# Nanobody variants against the Siovirus terminase small subunit

Target, the terminase small subunit from Siovirus: MAKKPSKMWFYETTLPDTRNEFTNYSLKKKDHKVGDKTYLSLHKIYIDMEDPTEYEFALSVFGDFSVWENLCNLSWFKVHHQQMKKELMLKLKARTIRGMINDLEEGKASYNAQKYLADAGYLEGNDKKRGRPSKEELDGVLKEAARNEADTKDDATRIGLIN

Starting nanobody, numbered sequentially rather than by an antibody scheme: QVKLQQSGGGLVQPGGSLRLSCAASESVGSNFIAGWYRQAPGNQRELVATIFTTGYATYADSVKGRFTISRDNAKNTVYLQMNNLEPGDTAVYYCNLRVYIGGPDTEDYWGQGTQVTVSS

A model of the two together, with the target as the first chain:
């Protein structure tokens, strides 16, 4: 018998008469229960494992990294992969920004971390007098128009100086 | 054929604890996903907890914070530690192993079930 196609692994890509013991996951963002069976949300597992390399995620869930790679190359699955990847990256970014803000509030933040937070607009309430407290000190380092959300690599290099 | 032997159930008072064990009759290696299910009379079977090959675990909302799934690959055994038991936890508990047999495909094994009764 030929190996069964990857659509068989998900509740949403099967019909009742094609579901079997290999149909164990859901494409929904939450676990999906039907009768006696729970279809675990792949999206939820991906977000909770917090593995941006996807290597341990793929081994854990599919037993083989190449299986995951092949699935991600399928046109019908790409939108799901893109959604979970985007959400994970935002989750990790949010945690980092929160940590930097906490460090600032405790008097632990480096000058470069304060400059990054101010330039990216995360410190509006803390940088109230000028709105651009880094103007005098950032003009030689960062670009004004390009430094917002689009300037993440340069900001990542500066943040690396504090961590 | 791999058989799963369960143990550790019984009668306990509310607020008590039990530890369920599920041991495979032969080595299945480390490349498996395990789960605990429960079924009370007249109800559908409910997934309680899952542990993946890397040790990542998930729980039903009704048991989060009270139950812990764990695994000992050297002993081919999966455990469910159940704390702060409530009468609503009364059920037959089943363990399940999904052992990878090639790529994404698994071979499923089920334990015989063990009764857990929470009653004063």
């Amino acid at each position: 018998m030929a190996k069964k196609p990857s659509k068989m692994w998900f509740y949403e890509t099967t019909l009742p008469d094609t579901r079997n013991e290999f149909t164990n996951y859901s494409l929904k963002k939450k676990d999906h229960k039907v009768g006696d069976k729970t279809y675990l949300s792949l999206h939820k597992i991906y977000i909770d494992m917090e593995d941006p390399t996807e290597y341990e995620f793929a081994l854990s869930v599919f037993g083989d990294f190449s299986v995951w790679e092949n699935l991600c190359n399928l046109s019908w699955f790409k939108v799901h992969h893109q959604q979970m990847k985007k959400e994970l990256m935002l989750k990790l970014k949010a945690r980092t920004i929160r940590g930097m803000i906490n460090d600032l509030e405790e008097g632990k933040a480096s000058y470069n971390a304060q400059k990054y937070l101010a330039d990216a607009g995360y410190l509006e309430g803390n940088d109230k007098k000028r709105g651009r407290p880094s103007k005098e000190e950032l003009d030689g380092v960062l670009k004004e128009a390009a430094r917002n959300e689009a300037d993440t690599k340069d900001d990542a290099t500066r943040i690396g100086l504090i961590n | 054929q791999v058989k799963l032997q369960q143990s550790g159930g019984g009668l306990v008072q509310p607020g008590g604890s039990l530890r369920l064990s599920c041991a495979a009759s032969e080595s299945v290696g480390s490349n498996f996903i395990a789960g605990w299910y429960r079924q009370a009379p007249g109800n559908q079977r409910e997934l309680v907890a899952t542990i993946f090959t890397t040790g990542y675990a998930t729980y039903a909302d009704s048991v989060k914070g009270r139950f812990t799934i764990s695994r000992d690959n050297a002993k081919n055994t999966v455990y469910l530690q159940m704390n702060n038991l409530e009468p609503g936890d009364t059920a037959v508990y089943y363990c399940n192993l999904r052992v990878y047999i090639g790529g994404p495909d698994t071979e499923d094994y089920w334990g015989q079930g063990t009764q857990v009764t929470v009653s004063s």

All structures and outcomes here are computer predictions, not measurements.

## Aspartate in place of Arg98

What is the predicted effect on binding of aspartate in place of the binder's Arg98?

Decline, and a steep one. This CDR3 arginine only grazes the target's Asn24 and Tyr25, yet with aspartate the binder cannot be placed reliably. Such light contact does not explain the loss, though arginine's reach or positive charge may matter. The starting design remains the baseline, the design on which each change is made and judged.

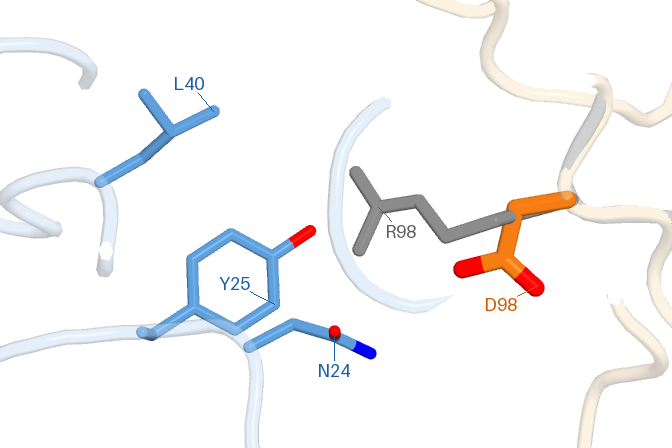
Aspartate (orange) in place of Arg98 (gray), laid onto the earlier pose, with the target's Asn24, Tyr25 and Leu40 in blue. These views use one predicted model apiece and draw its polar contacts as dashes; the text follows the consensus of the predictions, so the two can differ.

## Aspartate in place of Phe52

Does aspartate in place of Phe52, in CDR2, reduce the binder's affinity?

Yes, predicted affinity falls sharply. The phenylalanine ring rests against the target's Leu40, Ile45, Ser60 and Val61, whereas the variant finds no dependable pose. A small, charged group probably cannot cover this largely hydrophobic patch. Phe52 stays.

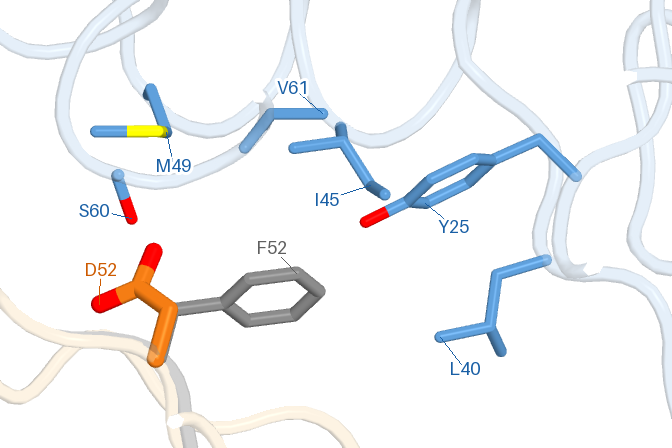
Aspartate in place of Phe52, laid onto the earlier pose, with the target's Leu40, Ile45, Ser60 and Val61.

## Glutamate in place of Asp105

Is the variant with glutamate in place of Asp105, in CDR3, predicted to bind more strongly?

Yes, it is. Aspartate makes no lasting contact, while glutamate lies against the target's Phe22. The charge is the same, so the gain plausibly comes from the extra methylene reaching the ring. Glu105 joins the baseline.

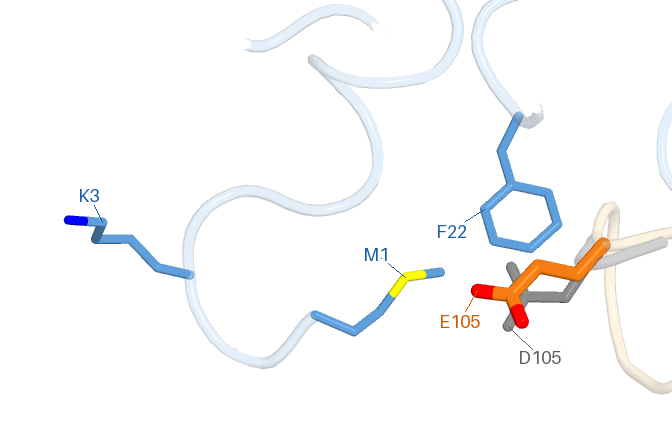
Glutamate in place of Asp105, with the target's Met1, Lys3 and Phe22.

## Isoleucine in place of Tyr56

Isoleucine in place of Tyr56, in CDR2, would impair recognition of the target. True?

True, predicted recognition suffers badly. Tyrosine touches the target's Ile45, Asp48 and Met49 and hydrogen-bonds to Asp48. Isoleucine has neither the broad ring nor the hydroxyl, which may be why no convincing complex emerges. Tyr56 is retained.

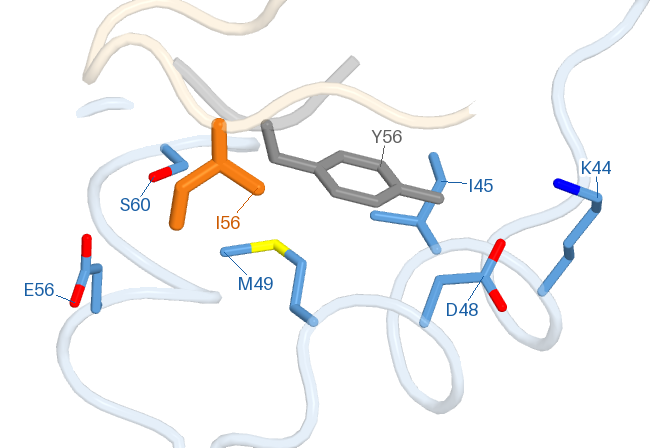
Isoleucine in place of Tyr56, with the target's Ile45, Asp48 and Met49.

## Tyrosine in place of Phe52

Can the variant with tyrosine in place of Phe52 out-bind the baseline?

No, it is predicted to fall far short. The ring keeps the target's Ile45 but loses Leu40 and Ser60. The binder's Thr50 also leaves the target's Leu40, and its Tyr56 loses the hydrogen bond to the target's Asp48. The patch seems unable to accommodate even an added hydroxyl, and the change is dropped.

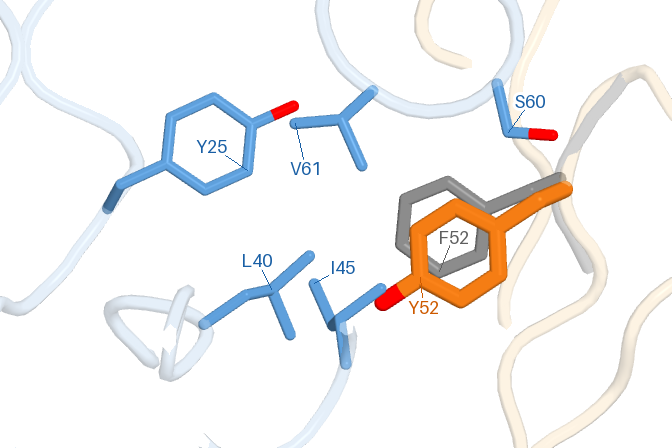
Tyrosine in place of Phe52, with the target's Leu40, Ile45, Ser60 and Val61.

## Serine in place of Thr54

Does serine in place of Thr54, in CDR2, make a better or a worse binder?

Neither, as predicted binding stays comparable. Both residues touch the target's Glu56 and hydrogen-bond to its Ser60. Serine gives up packing against Ser60 but adds a backbone hydrogen bond to it. Threonine's methyl group appears dispensable, but with nothing gained, Thr54 stays.

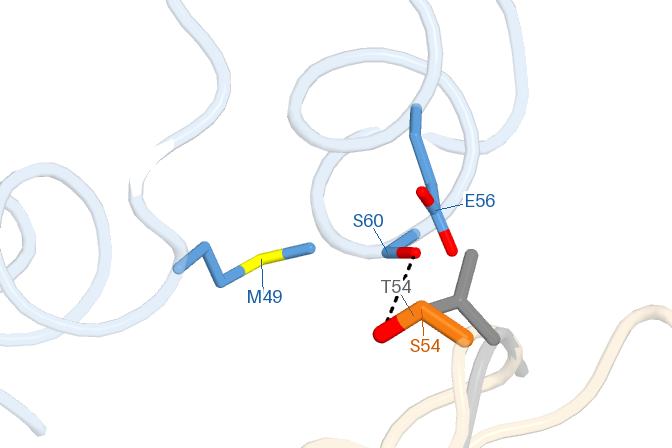
Serine in place of Thr54, with the target's Met49, Glu56 and Ser60.

## Asparagine in place of Arg98

What verdict describes the predicted effect of asparagine in place of Arg98?

Decline. Arginine's light touch on the target's Asn24 and Tyr25 gives way to no stable contact at all. Neutral asparagine costs less than aspartate did, suggesting that negative charge is unwelcome here and that polarity alone cannot replace arginine. The baseline is unchanged.

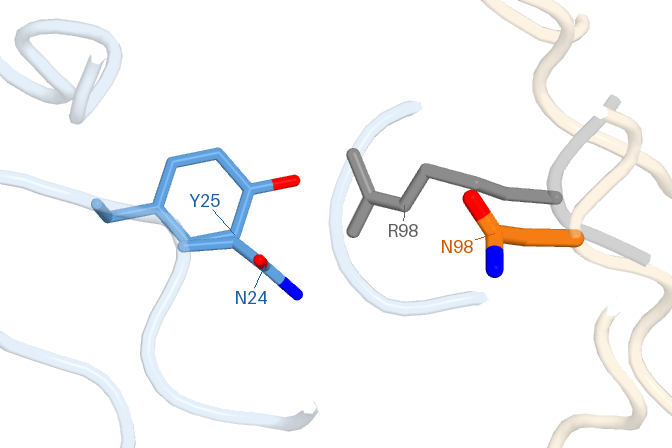
Asparagine in place of Arg98, with the target's Asn24 and Tyr25.

## Tyrosine in place of Arg98

Does tyrosine in place of Arg98 lower affinity for the target?

Yes, computed affinity drops steeply. Where arginine brushes the target's Asn24 and Tyr25, tyrosine leaves the binder without a trustworthy pose. Size is evidently not enough, and all three replacements lack arginine's long, flexible, positively charged side chain. Arg98 remains.

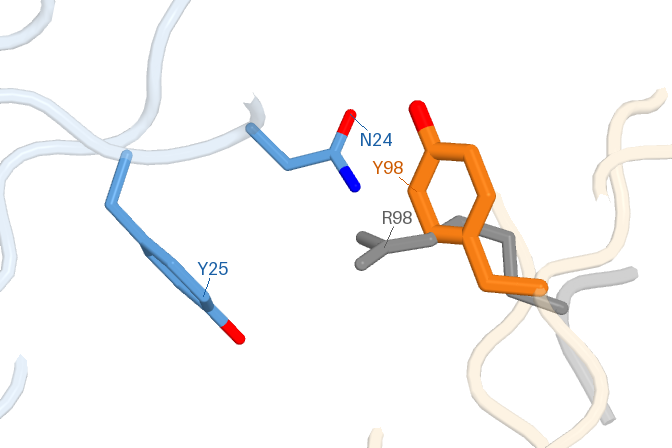
Tyrosine in place of Arg98, with the target's Asn24 and Tyr25.

## Leucine in place of Pro104

Is the variant with leucine in place of Pro104, in CDR3, expected to bind more tightly?

No, it is predicted to bind far more weakly. Proline nestles against the target's Trp9, Phe62 and Val67, while leucine loses Val67 and the binder shifts. The binder's Thr50 and Phe52 leave the target's Leu40, and its Arg45 loses a backbone hydrogen bond to the target's Asp36.

New contacts do not compensate: the binder's Thr54 meets the target's Leu59, and its Tyr56 hydrogen-bonds to the target's backbone at Asp48 and Met49. Proline's compact, rigid ring may hold the loop in shape, and it is kept.

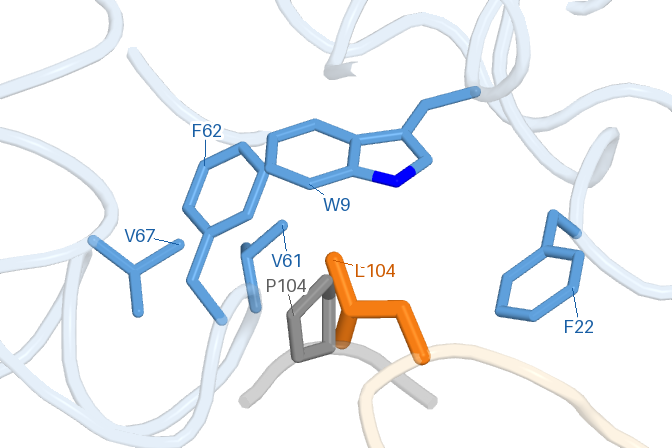
Leucine in place of Pro104, with the target's Trp9, Phe62 and Val67.

## Phenylalanine in place of Gly103

Would phenylalanine in place of Gly103, in CDR3, impair recognition of the target?

No, predicted recognition improves. Glycine only skims the target's Phe62, Gly63 and Val67, whereas phenylalanine settles against Trp9, Tyr25, Phe62 and Val67. The binder's Pro104 also gains contact with the target's Phe22. The ring probably fills an aromatic, hydrophobic space that glycine leaves empty. Phe103 is carried forward.

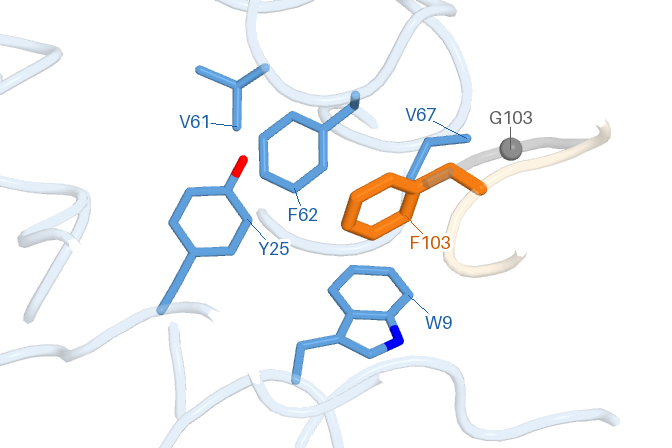
Phenylalanine in place of Gly103, with the target's Trp9, Tyr25, Phe62 and Val67.

## Phenylalanine in place of Pro104

Can the variant with phenylalanine in place of Pro104 bind better than the baseline?

No, it trails far behind in the prediction. Proline now sits against the target's Trp9 and Phe22, and replacing it leaves the binder's placement uncertain. As with leucine, a larger hydrophobic side chain seems no substitute for proline's shape and backbone restraint. Pro104 stays.

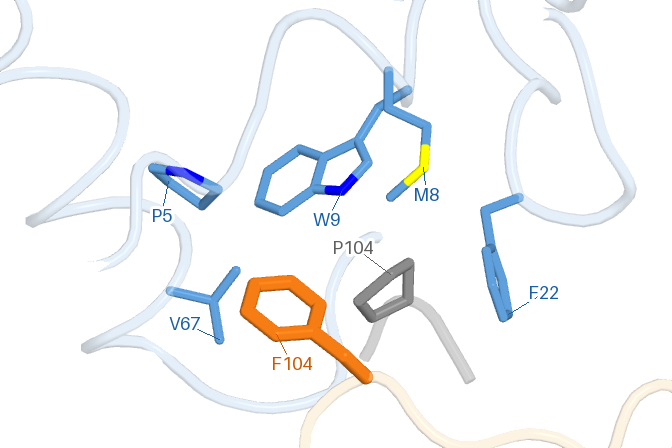
Phenylalanine in place of Pro104, laid onto the earlier pose, with the target's Trp9, Phe22 and Val67.

## Isoleucine in place of Thr53

Is the binder better or worse with isoleucine in place of Thr53, in CDR2?

Better, by prediction. Threonine hydrogen-bonds to the backbone of the target's Leu59. Isoleucine instead leans on the target's Ser60 and forms a backbone-to-backbone hydrogen bond with it, perhaps seating the loop more snugly.

The binder's Arg98 also gains a hydrogen bond to the target's Asn24. The gains appear to outweigh lost packing, as the binder's Leu47 and Thr50 leave the target's Leu40 and its Tyr56 leaves the target's Ile45. Ile53 enters the baseline.

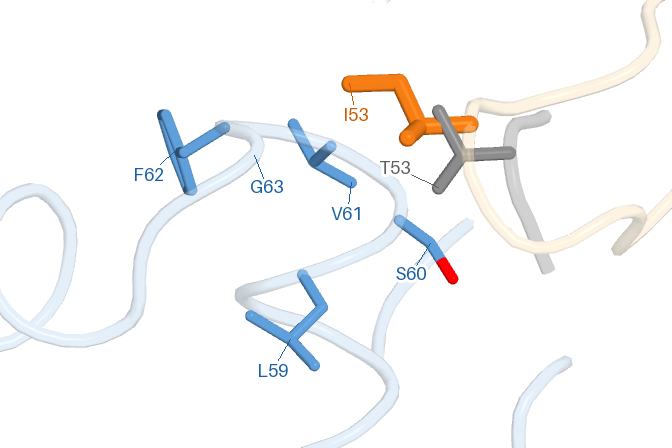
Isoleucine in place of Thr53, with the target's Leu59, Ser60 and Val61.

## Proline in place of Phe103

What does proline in place of Phe103 mean for predicted binding?

Decline. Phenylalanine contacts the target's Trp9, Phe62 and Val67, but proline reaches only Val67. The binder's Tyr100 picks up contact with the target's Phe62 and a hydrogen bond to the backbone of its Val61, apparently too little to replace the aromatic ring. Phe103 is retained.

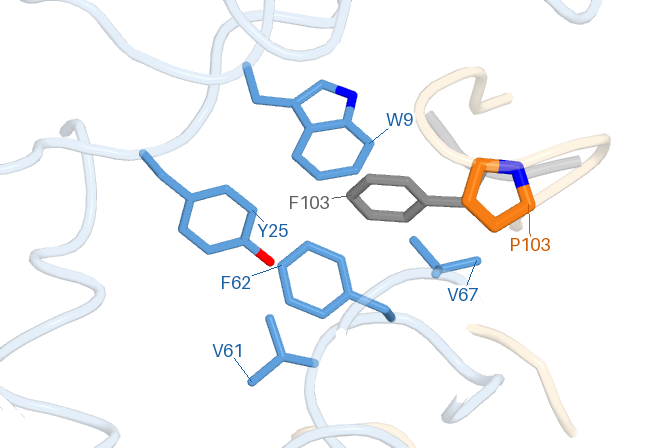
Proline in place of Phe103, with the target's Trp9, Phe62 and Val67.

## Methionine in place of Phe52

Does methionine in place of Phe52 weaken the binder's affinity?

Yes, modelled affinity falls a long way. Methionine holds the target's Ile45 and Ser60 but loses Leu40 and Val61. The binder's framework residues Gln44 and Arg45 lose, respectively, contact with the target's Gly35 and a backbone hydrogen bond to its Asp36.

The binder's Arg98 trades its hydrogen bond to the target's Asn24 for one to the Thr38 backbone, while its Tyr100 and Pro104 gain the target's Tyr25 and Phe22. With aspartate and tyrosine also faring badly, the patch seems to need a flat, wholly nonpolar ring. Phe52 stays.

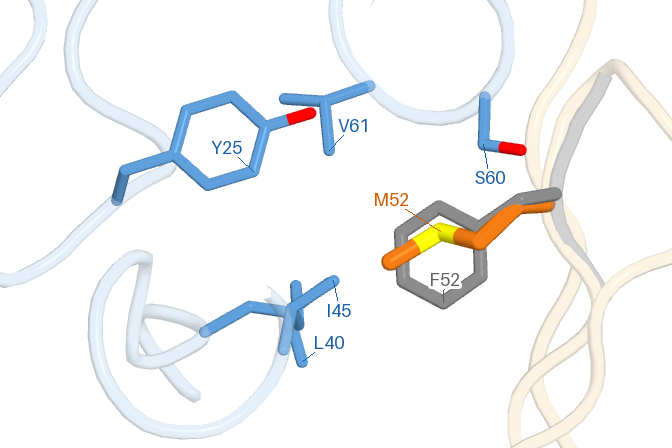
Methionine in place of Phe52, with the target's Leu40, Ile45, Ser60 and Val61.

## Histidine in place of Asn31

Is the variant with histidine in place of Asn31, in CDR1, predicted to bind more strongly?

No, it appears comparable. Asparagine just grazes the target's Gly63, and histidine presses against it more fully. Glycine offers little surface to bury, which may be why the closer contact earns nothing. The baseline keeps Asn31.

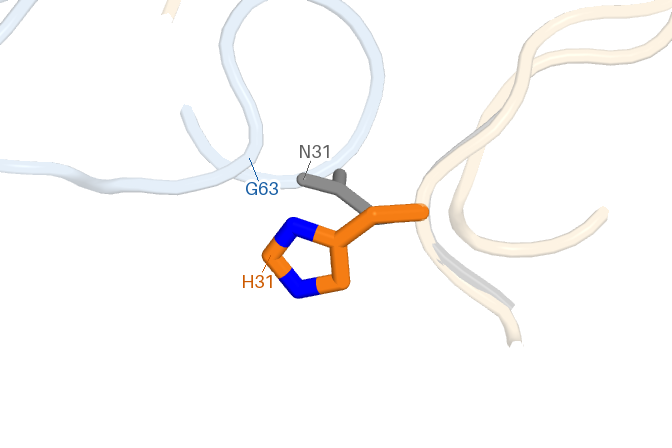
Histidine in place of Asn31, with the target's Gly63.

## Methionine in place of Tyr56

Methionine in place of Tyr56 would impair recognition of the target. Is that so?

It is, and severely in the prediction. Tyrosine by now rests only on the target's Met49, while methionine meets the target's Phe62 in a shifted pose. The binder's Gln44 and Arg45 lose their hold on the target's Gly35 and Asp36. Together with the isoleucine result, this suggests that tyrosine helps orient the whole binder. The change is discarded.

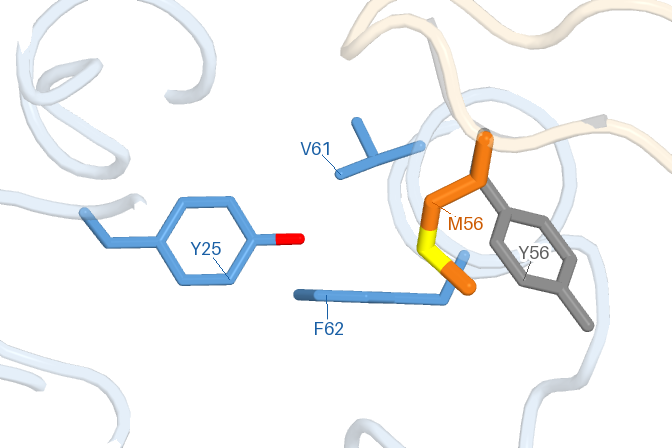
Methionine in place of Tyr56, the old binder laid onto the new pose, with the target's Tyr25, Val61 and Phe62.

## Glycine in place of Phe103

Can the variant with glycine in place of Phe103 out-bind the baseline?

No, it is predicted to fall short. Glycine loses the target's Trp9 and only brushes Phe62 and Val67. The binder's Ile33 gains contact with the target's Val61, and its Tyr100 hydrogen-bonds to that residue's backbone. As with proline, such adjustments do not seem to make up for the missing ring, so Phe103 remains.

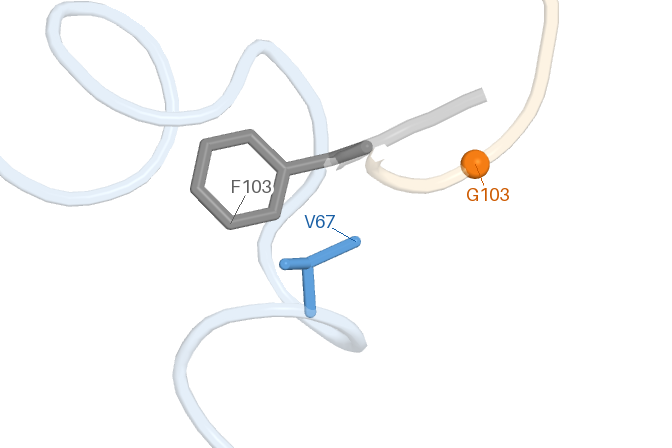
Glycine in place of Phe103, the old binder laid onto the new pose, with the target's Val67.

## Valine in place of Thr54

Does valine in place of Thr54 give a better or a worse binder?

A worse one, by prediction. Valine keeps threonine's contacts with the target's Leu59 and Ser60 but loses the hydrogen bond to Ser60. The binder's Arg98 also loses its bond to the target's Asn24, although its Tyr56 and Pro104 regain the target's Ile45 and Phe22. Since serine is tolerated and the similarly shaped valine is not, the hydroxyl is probably what counts. Thr54 stays.

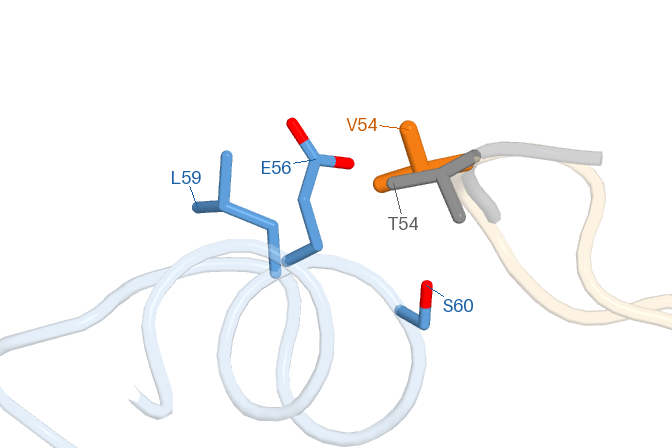
Valine in place of Thr54, with the target's Glu56, Leu59 and Ser60.

## What does this target want from a binder?

The best design carries isoleucine in place of Thr53, phenylalanine in place of Gly103 and glutamate in place of Asp105. It is predicted to bind far better than the starting nanobody, with a confidently modelled interface.

Its sequence is: QVKLQQSGGGLVQPGGSLRLSCAASESVGSNFIAGWYRQAPGNQRELVATIFITGYATYADSVKGRFTISRDNAKNTVYLQMNNLEPGDTAVYYCNLRVYIGFPETEDYWGQGTQVTVSS

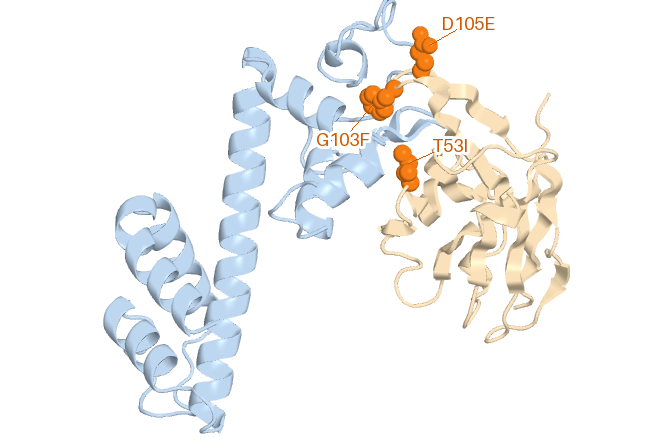
The final complex, with the target in pale blue, the binder in pale orange and the side chains that differ from the start as orange spheres.

In the binder's CDR2, the predictions favor phenylalanine at 52 over the target's Leu40, Ile45, Ser60 and Val61, and tyrosine at 56 against the target's Met49. Between them, they favor isoleucine at 53 and a small hydroxyl-bearing residue at 54, both engaging the target's Ser60.

In CDR3, they favor arginine at 98 reaching the target's Asn24 and an aromatic ring at 103 against the target's Trp9, Phe62 and Val67. They also favor proline at 104 beside the target's Lys4 and Trp9, and glutamate at 105, long enough to meet the target's Phe22. The binder's framework residues Gln44, Arg45 and Leu47 contact the target between Lys33 and Thr38, though no variant tests them directly.

The predictions weigh against polar or flexible replacements for the binder's Phe52, aliphatic ones for Tyr56 and bulky ones for Pro104. They also disfavor removing the hydroxyl at 54 or the ring at 103, and giving up Arg98, however light its contacts may look.